Student: The target is a type II toxin-antitoxin system RelE/ParE family toxin from Flavobacteriaceae.

Target sequence: MSFLMKFSNESKLDLIEANTYYLAVSQELSAKFKLDVSETIDRITMNPEHFLKRYRHIKIVFTKVFPFGVHYLVEGDTVFIQRIMHQKRLYQ

Starting antibody Fv, numbered sequentially along each chain: VH: QVQLQESGPGLVKPSQTLSLTCSFSGFSFSTSPAAIGWIRQPSGKGLEWLAHIEGDDDKNYNPSLKSRLTISKDTSKNQVSLKITSVTAADTAVYFCARELFWRDAFDSWGQGTLVTVSS VL: DIQMTQSTSSLSASVGDRVTITCRASQSINVALNWYQQKPGKAVKLLIYWASRLYSGVPSRFSGSGSGTDYTLTISSLQQEDFATYFCQQRFSGPPTFGQGTKLEIK

This is the structural model for those sequences.
């Protein structure tokens, strides 16, 4: 059964900001970034079981190629994407 | 369950403005980084993308048609509208609205389409 | 604008056949290629995105492949409900553009 997907306002801005950065470099780099995010989200929805918890039920899965963590939680049949953060920003 | 439904006038006279509305449910711009776009298909022909609008009101138009197109949304009603000015017989087509997911770059949910005929 | 070409406009096949539909872009599109299924009077369905990713709920007999300018959609064992028109579409740059379609007809 496929999980429903919802993005926080912060995660939508995170995704747009990151893509804007890569698009300014090239169309190719922007396409690769979006593909990497899409694959990461697919892995989350295929295996929504608990991964390593970082804060109170929030789980993080990293993109394969780009240095981003997708922060999410699961409630019922819905995956809530909380943040999509560059790994370096995790400490700030 | 995302659902989209187009509505339009059916018949429009040449030189008039064609107005289309897409009503959607099962998502909102506040919960997903998505766009609603319009695609048309003349009888027996291919698909032509017309325009899309994003949740932050960013809009893009097909460059070959840009001067005739206006897209807008009413988020309180879950509606997206398209206007095409100065229509001719070449604008006769089935008009679709569809949701495009930003991170998949794909139209993952489509309406069934509405036929618009431009005729005297 | 990037032109998408489906060189075959119609294709006849029988239930159980393996069917391949091709699509060519006028320039490299870095796997930003989608496949759609259209039946008369019905909403268009997304089948494949990013050249090879199967959309949720699409049967596993559908698959996509390709890179650069050349892409294919394969149906491994054709079913009665698969007779339809299939479109490729690029989303790499500029306005999204579609191939002309390939109509898959019953033999």
């Amino acid at each position: 059964m496929s999980f429903l997907m919802k993005f926080s306002n912060e995660s939508k801005l995170d995704l747009i900001e990151a893509n804007t950065y890569y698009l300014a470099v090239s169309q190719e780099l922007s396409a690769k970034f979006k593909l990497d995010v899409s694959e990461t989200i697919d892995r989350i929805t295929m295996n929504p079981e608990h991964f390593l918890k970082r804060y109170r039920h929030i789980k993080i899965v990293f993109t394969k190629v780009f240095p981003f963590g997708v922060h999410y939680l699961v409630e019922g049949d819905t995956v809530f994407i909380q943040r999509i953060m560059h790994q370096k920003r995790l400490y700030q | 369950q995302v659902q989209l439904q187009e509505s339009g006038p059916g018949l429009v006279k040449p030189s008039q403005t064609l107005s289309l509305t897409c009503s959607f449910s099962g998502f909102s711009f506040s919960t997903s980084p998505a766009a609603i776009g319009w695609i048309r298909q003349p009888s027996g022909k291919g698909l032509e993308w017309l325009a899309h609008i994003e949740g932050d009101d960013d809009k893009n138009y097909n460059p070959s048609l840009k001067s005739r197109l206006t897209i807008s949304k009413d988020t309180s009603k879950n509606q997206v509208s398209l206007k095409i000015t100065s229509v001719t017989a070449a604008d006769t087509a089935v008009y679709f609205c569809a949701r495009e997911l930003f991170w998949r770059d794909a139209f993952d949910s489509w309406g069934q389409g509405t036929l618009v005929t431009v005729s005297s | 604008d990037i032109q998408m070409t489906q060189s075959t406009s119609s294709l006849s096949a029988s239930v159980g056949d393996r069917v391949t539909i091709t699509c060519r872009a006028s320039q490299s599109i870095n796997v930003a290629l989608n496949w759609y299924q259209q039946k008369p009077g019905k909403a268009v369905k997304l089948l494949i995105y990013w050249a090879s990713r199967l959309y949720s709920g699409v049967p596993s007999r559908f698959s996509g492949s390709g890179s650069g300018t050349d892409y294919t959609l394969t149906i491994s064992s054709l079913q009665q409900e698969d007779f339809a028109t299939y479109f490729c579409q690029q989303r790499f740059s500029g306005p999204p553009t579609f191939g002309q379609g390939t109509k898959l007809e019953i033999k």

Tutor: All structures and effects on binding here are computed predictions, and none has been measured.

Student: The first variant is H:Pro33→Glu, in CDR-H1, where the proline rests against target Phe7 and Lys12. What happens?

Tutor: It is expected to be a much weaker binder, with no reliable placement on the target. Glutamate might seem to suit Lys12, but it probably cannot replace the compact ring that fits against Phe7 and restrains the loop.

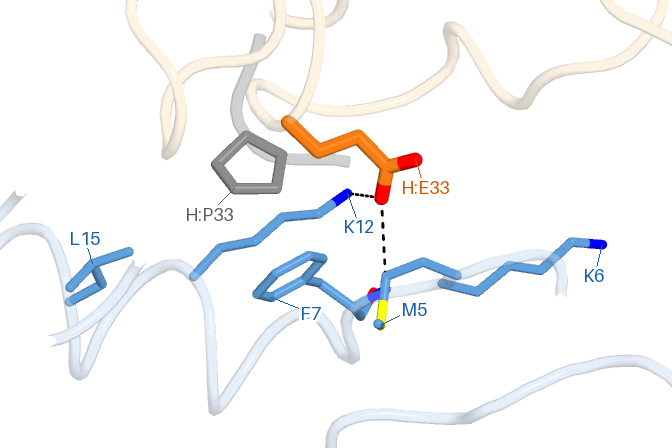
H:Pro33→Glu near target Phe7, Lys12 and Leu15, with the old side chain gray, the new one orange and target residues blue. Throughout, dashed lines are the polar contacts of just the one model drawn; some don't hold up in repeat predictions, and the text doesn't count them.

Student: What about L:Tyr49→Phe with L:Arg53→Asn? The framework tyrosine hydrogen-bonds to target Asp42, and the CDR-L2 arginine forms salt bridges with target Glu39 and Asp42.

Tutor: Together they are predicted to diminish binding sharply, leaving the new contacts uncertain. Removing both a hydroxyl and a positive charge may leave this acidic patch short of partners, though neither mutation can be blamed alone.

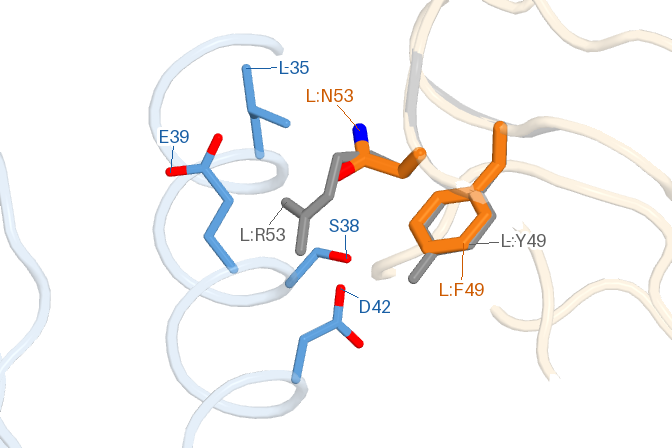
L:Tyr49→Phe and L:Arg53→Asn, overlaid on the parent's pose near target Glu39 and Asp42.

Student: H:Glu54→Asn and H:Asp56→Gly change two CDR-H2 residues that have no lasting contact with the target. How do they fare?

Tutor: This variant is expected to be a stronger binder and becomes the parent sequence. Neither new residue makes a steady contact, so contacts don't explain the gain. Shedding two negative charges or altering the loop's flexibility might contribute.

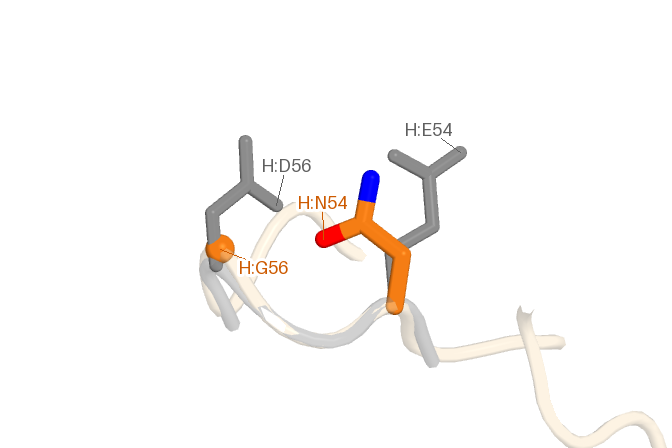
H:Glu54→Asn and H:Asp56→Gly, with no target residue close enough to show.

Student: On that parent, what do H:Pro33→Asn and L:Ser93→Asp do? The proline meets target Phe7 and Lys12, while the CDR-L3 serine grazes target Gln27.

Tutor: The pair is predicted to diminish binding greatly, and no clear bound arrangement emerges. Losing the proline is a plausible cause, but the added aspartate may also matter.

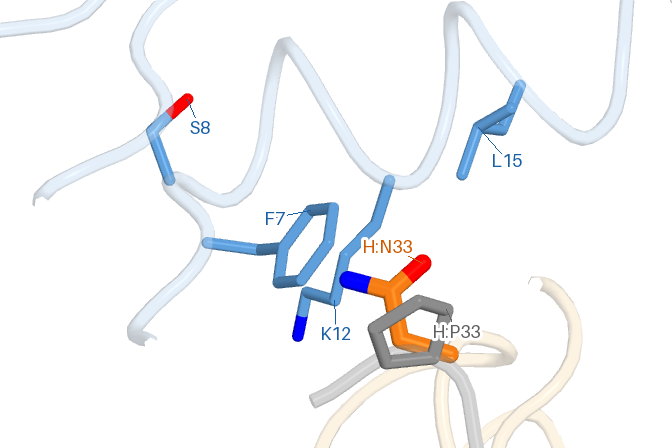
H:Pro33→Asn, overlaid on the parent's pose near target Phe7, Lys12 and Leu15.

Student: Suppose H:Pro33→Ile comes with L:Phe92→Ile. Besides the proline's contacts, that involves a CDR-L3 ring lying against target Gln27, Glu28 and Ala31.

Tutor: A far weaker binder is expected, without a dependable pose. Isoleucine keeps both sites nonpolar, so shape may be the problem at either or both.

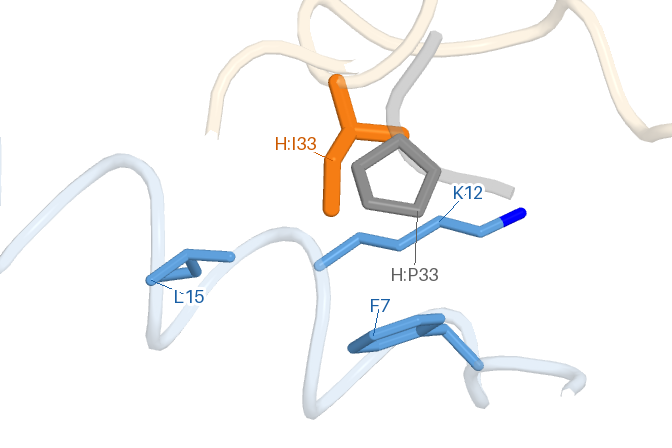
H:Pro33→Ile beside target Phe7, Lys12 and Leu15.

Student: And H:Pro33→Val with H:Trp103→Leu? Both original residues touch target Phe7, and the CDR-H3 tryptophan also reaches target Ser38 and Ile41.

Tutor: This combination is predicted to diminish binding severely. Its contacts can't be assigned, but replacing both rings could undo the packing around target Phe7.

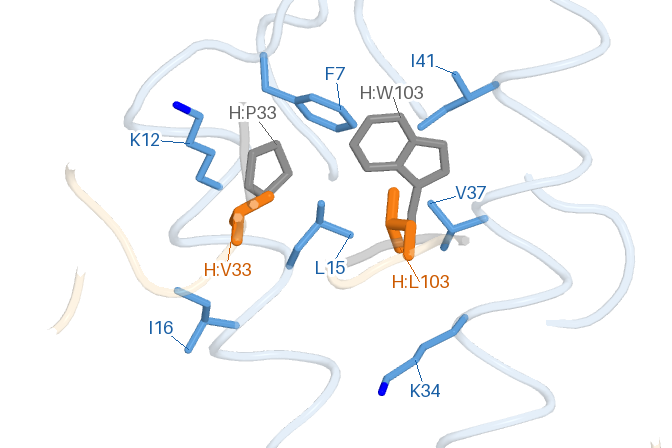
H:Pro33→Val and H:Trp103→Leu among target Phe7, Lys12, Val37 and Ile41.

Student: H:Ser32 in CDR-H1 only brushes target Met5 and Lys12. What does H:Ser32→Tyr do?

Tutor: Predicted binding is about the same, so the parent sequence keeps serine. The tyrosine leans on target Met5 and hydrogen-bonds to its backbone. Perhaps the cost of ordering a larger side chain offsets those contacts.

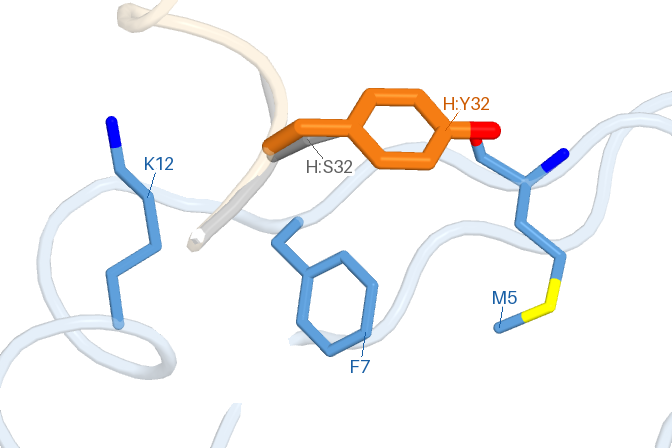
H:Ser32→Tyr beside target Met5, Phe7 and Lys12.

Student: What about H:Pro33→Val alone, at the contact with target Phe7 and Lys12?

Tutor: It is expected to be a much weaker binder, with no convincing fit, even though H:Trp103 is intact. Valine is nonpolar and close to proline in size, which suggests that the ring's shape or backbone constraint is what counts.

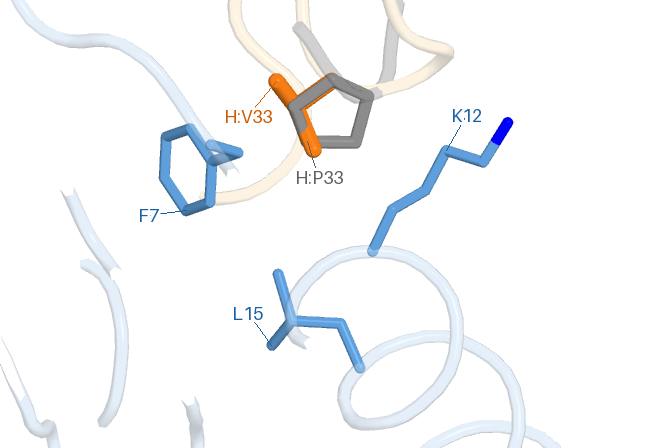
H:Pro33→Val beside target Phe7, Lys12 and Leu15.

Student: Another variant pairs H:Pro33→Val with H:Ser30→Glu. That CDR-H1 serine hydrogen-bonds to target Lys12 through its backbone. What is the result?

Tutor: These mutations are predicted to diminish binding heavily, and the pose is unresolved. Any attraction between glutamate and target Lys12 seems insufficient to make up for the proline.

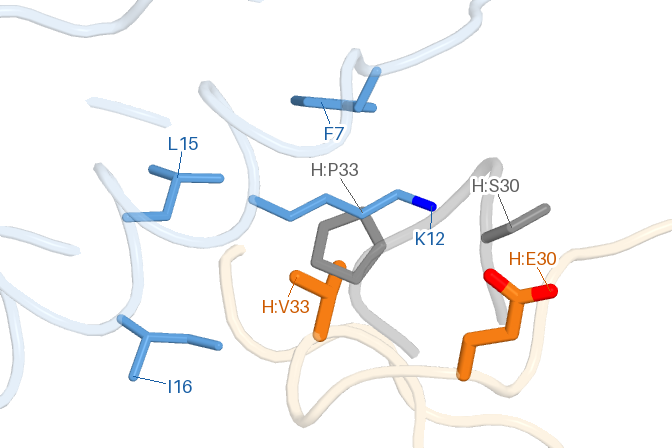
H:Ser30→Glu and H:Pro33→Val near target Phe7, Lys12 and Ile16.

Student: How does H:Lys59→Thr fare? This CDR-H2 lysine has no persistent target contact.

Tutor: Binding is predicted to stay roughly level, and the mutation isn't carried forward. Threonine doesn't engage the target either, which probably explains the indifference.

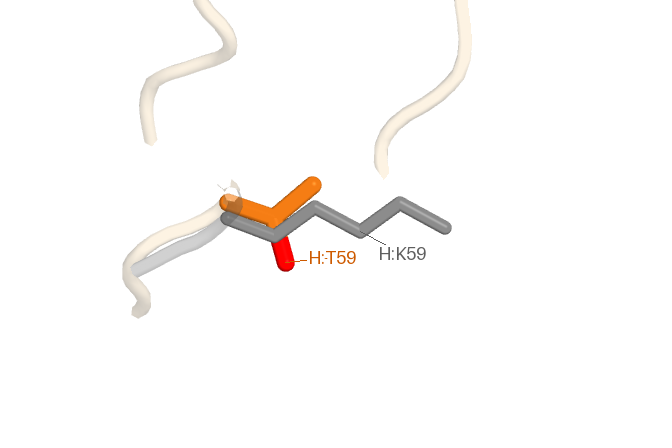
H:Lys59→Thr, with no target residue near enough to draw.

Student: What of H:Phe29→Ile with L:Tyr49→Arg? The CDR-H1 phenylalanine's backbone hydrogen-bonds to target Lys12, and the tyrosine bonds to target Asp42.

Tutor: The result is expected to be a far weaker binder, with no trustworthy pose. Arginine could in principle pair with Asp42 but may fit poorly, or isoleucine may distort CDR-H1. The two effects can't be separated.

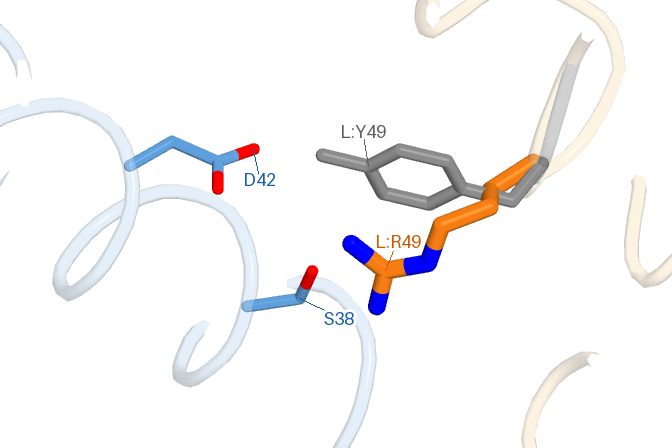
L:Tyr49→Arg, overlaid on the parent's pose near target Ser38 and Asp42.

Student: H:Phe29→Glu changes that same backbone partner of target Lys12. What if it comes with L:Trp50→Gln, where the CDR-L2 tryptophan covers target Ala31, Lys34 and Leu35?

Tutor: That is predicted to diminish binding greatly, leaving the interface undefined. Glutamine would offer the target helix much less nonpolar surface, and glutamate might unsettle CDR-H1. Either could be responsible.

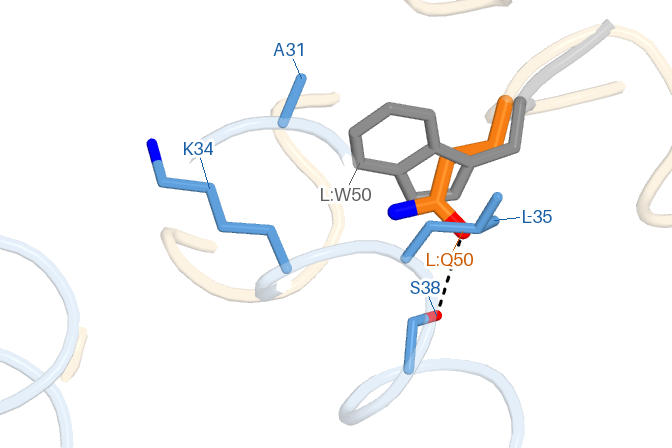
L:Trp50→Gln beside target Ala31, Lys34 and Leu35.

Student: H:Arg104 in CDR-H3 makes a salt bridge with target Asp42. What follows from H:Arg104→Ser?

Tutor: A much weaker binder is expected, and it can't be placed with confidence. Short, neutral serine presumably lacks the reach and charge to complement that aspartate.

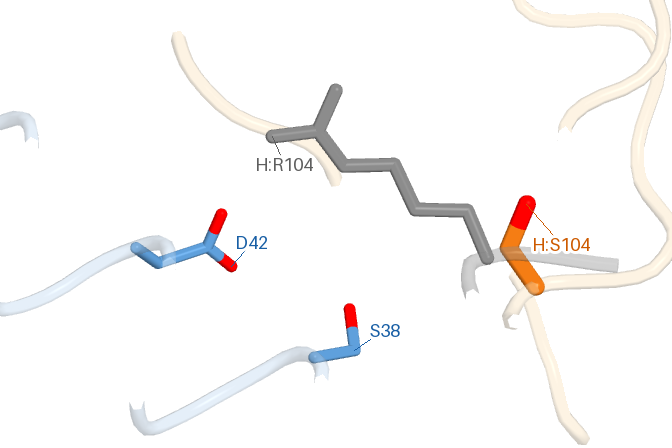
H:Arg104→Ser near target Ser38 and Asp42.

Student: And H:Arg104→Lys, at the same salt bridge?

Tutor: Predicted binding barely changes, and the parent sequence retains arginine. Lysine also bridges to target Asp42, suggesting that either long, positive side chain serves here.

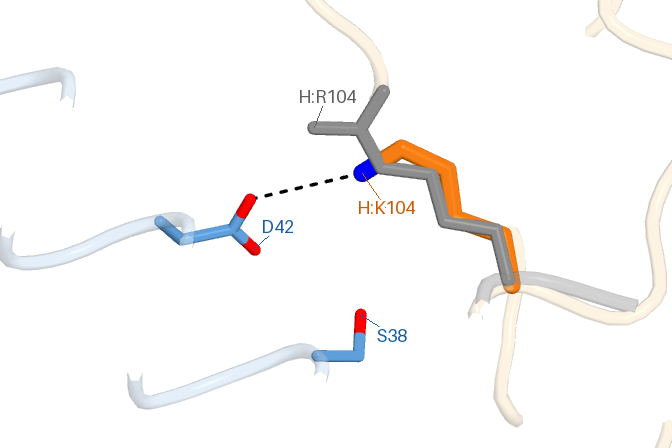
H:Arg104→Lys near target Ser38 and Asp42.

Student: H:Gly55 in CDR-H2 makes no consistent contact with the target. What does H:Gly55→Phe do?

Tutor: It is predicted to boost binding greatly and joins the parent sequence. The ring settles against target Lys12 and Ile16, probably burying nonpolar surface that glycine left open. Elsewhere, H:Pro33 gains contact with target Leu15, and H:Trp103 with target Val37. H:Arg104 loses its salt bridge to target Asp42, so that bridge appears dispensable in this setting.

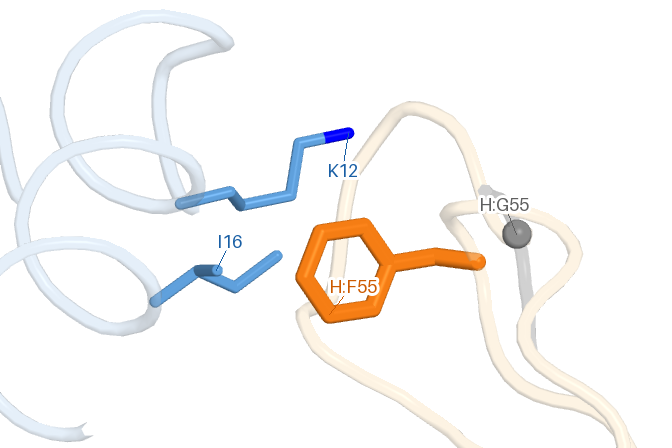
H:Gly55→Phe beside target Lys12 and Ile16.

Student: What about L:Asn30→Ser with L:Arg53→Tyr? The CDR-L1 asparagine skims target Glu28, while the arginine lies against target Glu39 and pairs with its charge and that of Asp42.

Tutor: This variant is expected to be a stronger binder, and both mutations are kept. Serine only lightly touches target Glu28 and Ala31. Tyrosine gives up the salt bridges but rests on target Leu35 and Glu39, hydrogen-bonding to the latter. That mix of packing and polarity may suit the helix better, although tyrosine's share of the gain isn't isolated.

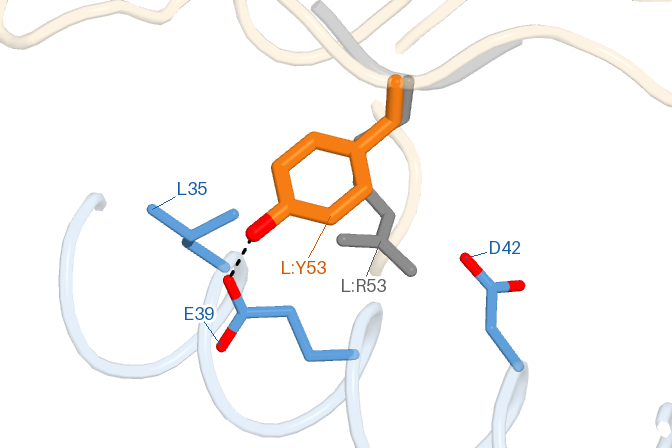
L:Arg53→Tyr beside target Leu35, Glu39 and Asp42.

Student: Which design ranks best overall?

Tutor: The one carrying H:Glu54→Asn, H:Gly55→Phe, H:Asp56→Gly, L:Asn30→Ser and L:Arg53→Tyr. It is expected to be a much stronger binder than the starting antibody, and its interface is modelled with confidence.

Its sequence: VH: QVQLQESGPGLVKPSQTLSLTCSFSGFSFSTSPAAIGWIRQPSGKGLEWLAHINFGDDKNYNPSLKSRLTISKDTSKNQVSLKITSVTAADTAVYFCARELFWRDAFDSWGQGTLVTVSS VL: DIQMTQSTSSLSASVGDRVTITCRASQSISVALNWYQQKPGKAVKLLIYWASYLYSGVPSRFSGSGSGTDYTLTISSLQQEDFATYFCQQRFSGPPTFGQGTKLEIK

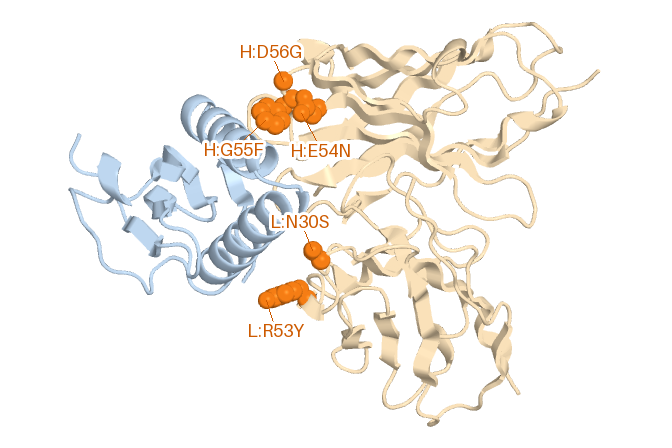
The whole final complex, with the target pale blue, the binder pale orange and side chains that differ from the start as orange spheres.

Student: So what does this target want from a binder?

Tutor: The predictions favor rings laid against its helices and the strand residue Phe7. The clearest cases are H:Phe55, against target Lys12 and Ile16, and H:Pro33, against target Phe7, Lys12 and Leu15. H:Trp103, L:Trp50 and L:Phe92 extend the aromatic packing, though they are replaced only alongside other mutations. H:Phe102, never varied, covers target Leu15, Asn19 and Lys34.

Around that packing, the favored design supplies polar partners. The backbones of H:Phe29 and H:Ser30 hydrogen-bond to target Lys12, and that of H:Thr31 to the backbone of target Phe7. H:Asp105 pairs with target Lys34, while L:Tyr49 and L:Tyr53 hydrogen-bond to target Asp42 and Glu39, respectively. The predictions also prefer neutral H:Asn54 and H:Gly56 to the acidic pair, and arginine or lysine to serine at H:104, at least before H:Phe55 is present.

They argue against replacing H:Pro33, trading the interface aromatics for smaller side chains, or stripping several partners from the target's acidic patch at once. An extra contact, such as one with target Met5, need not improve predicted binding.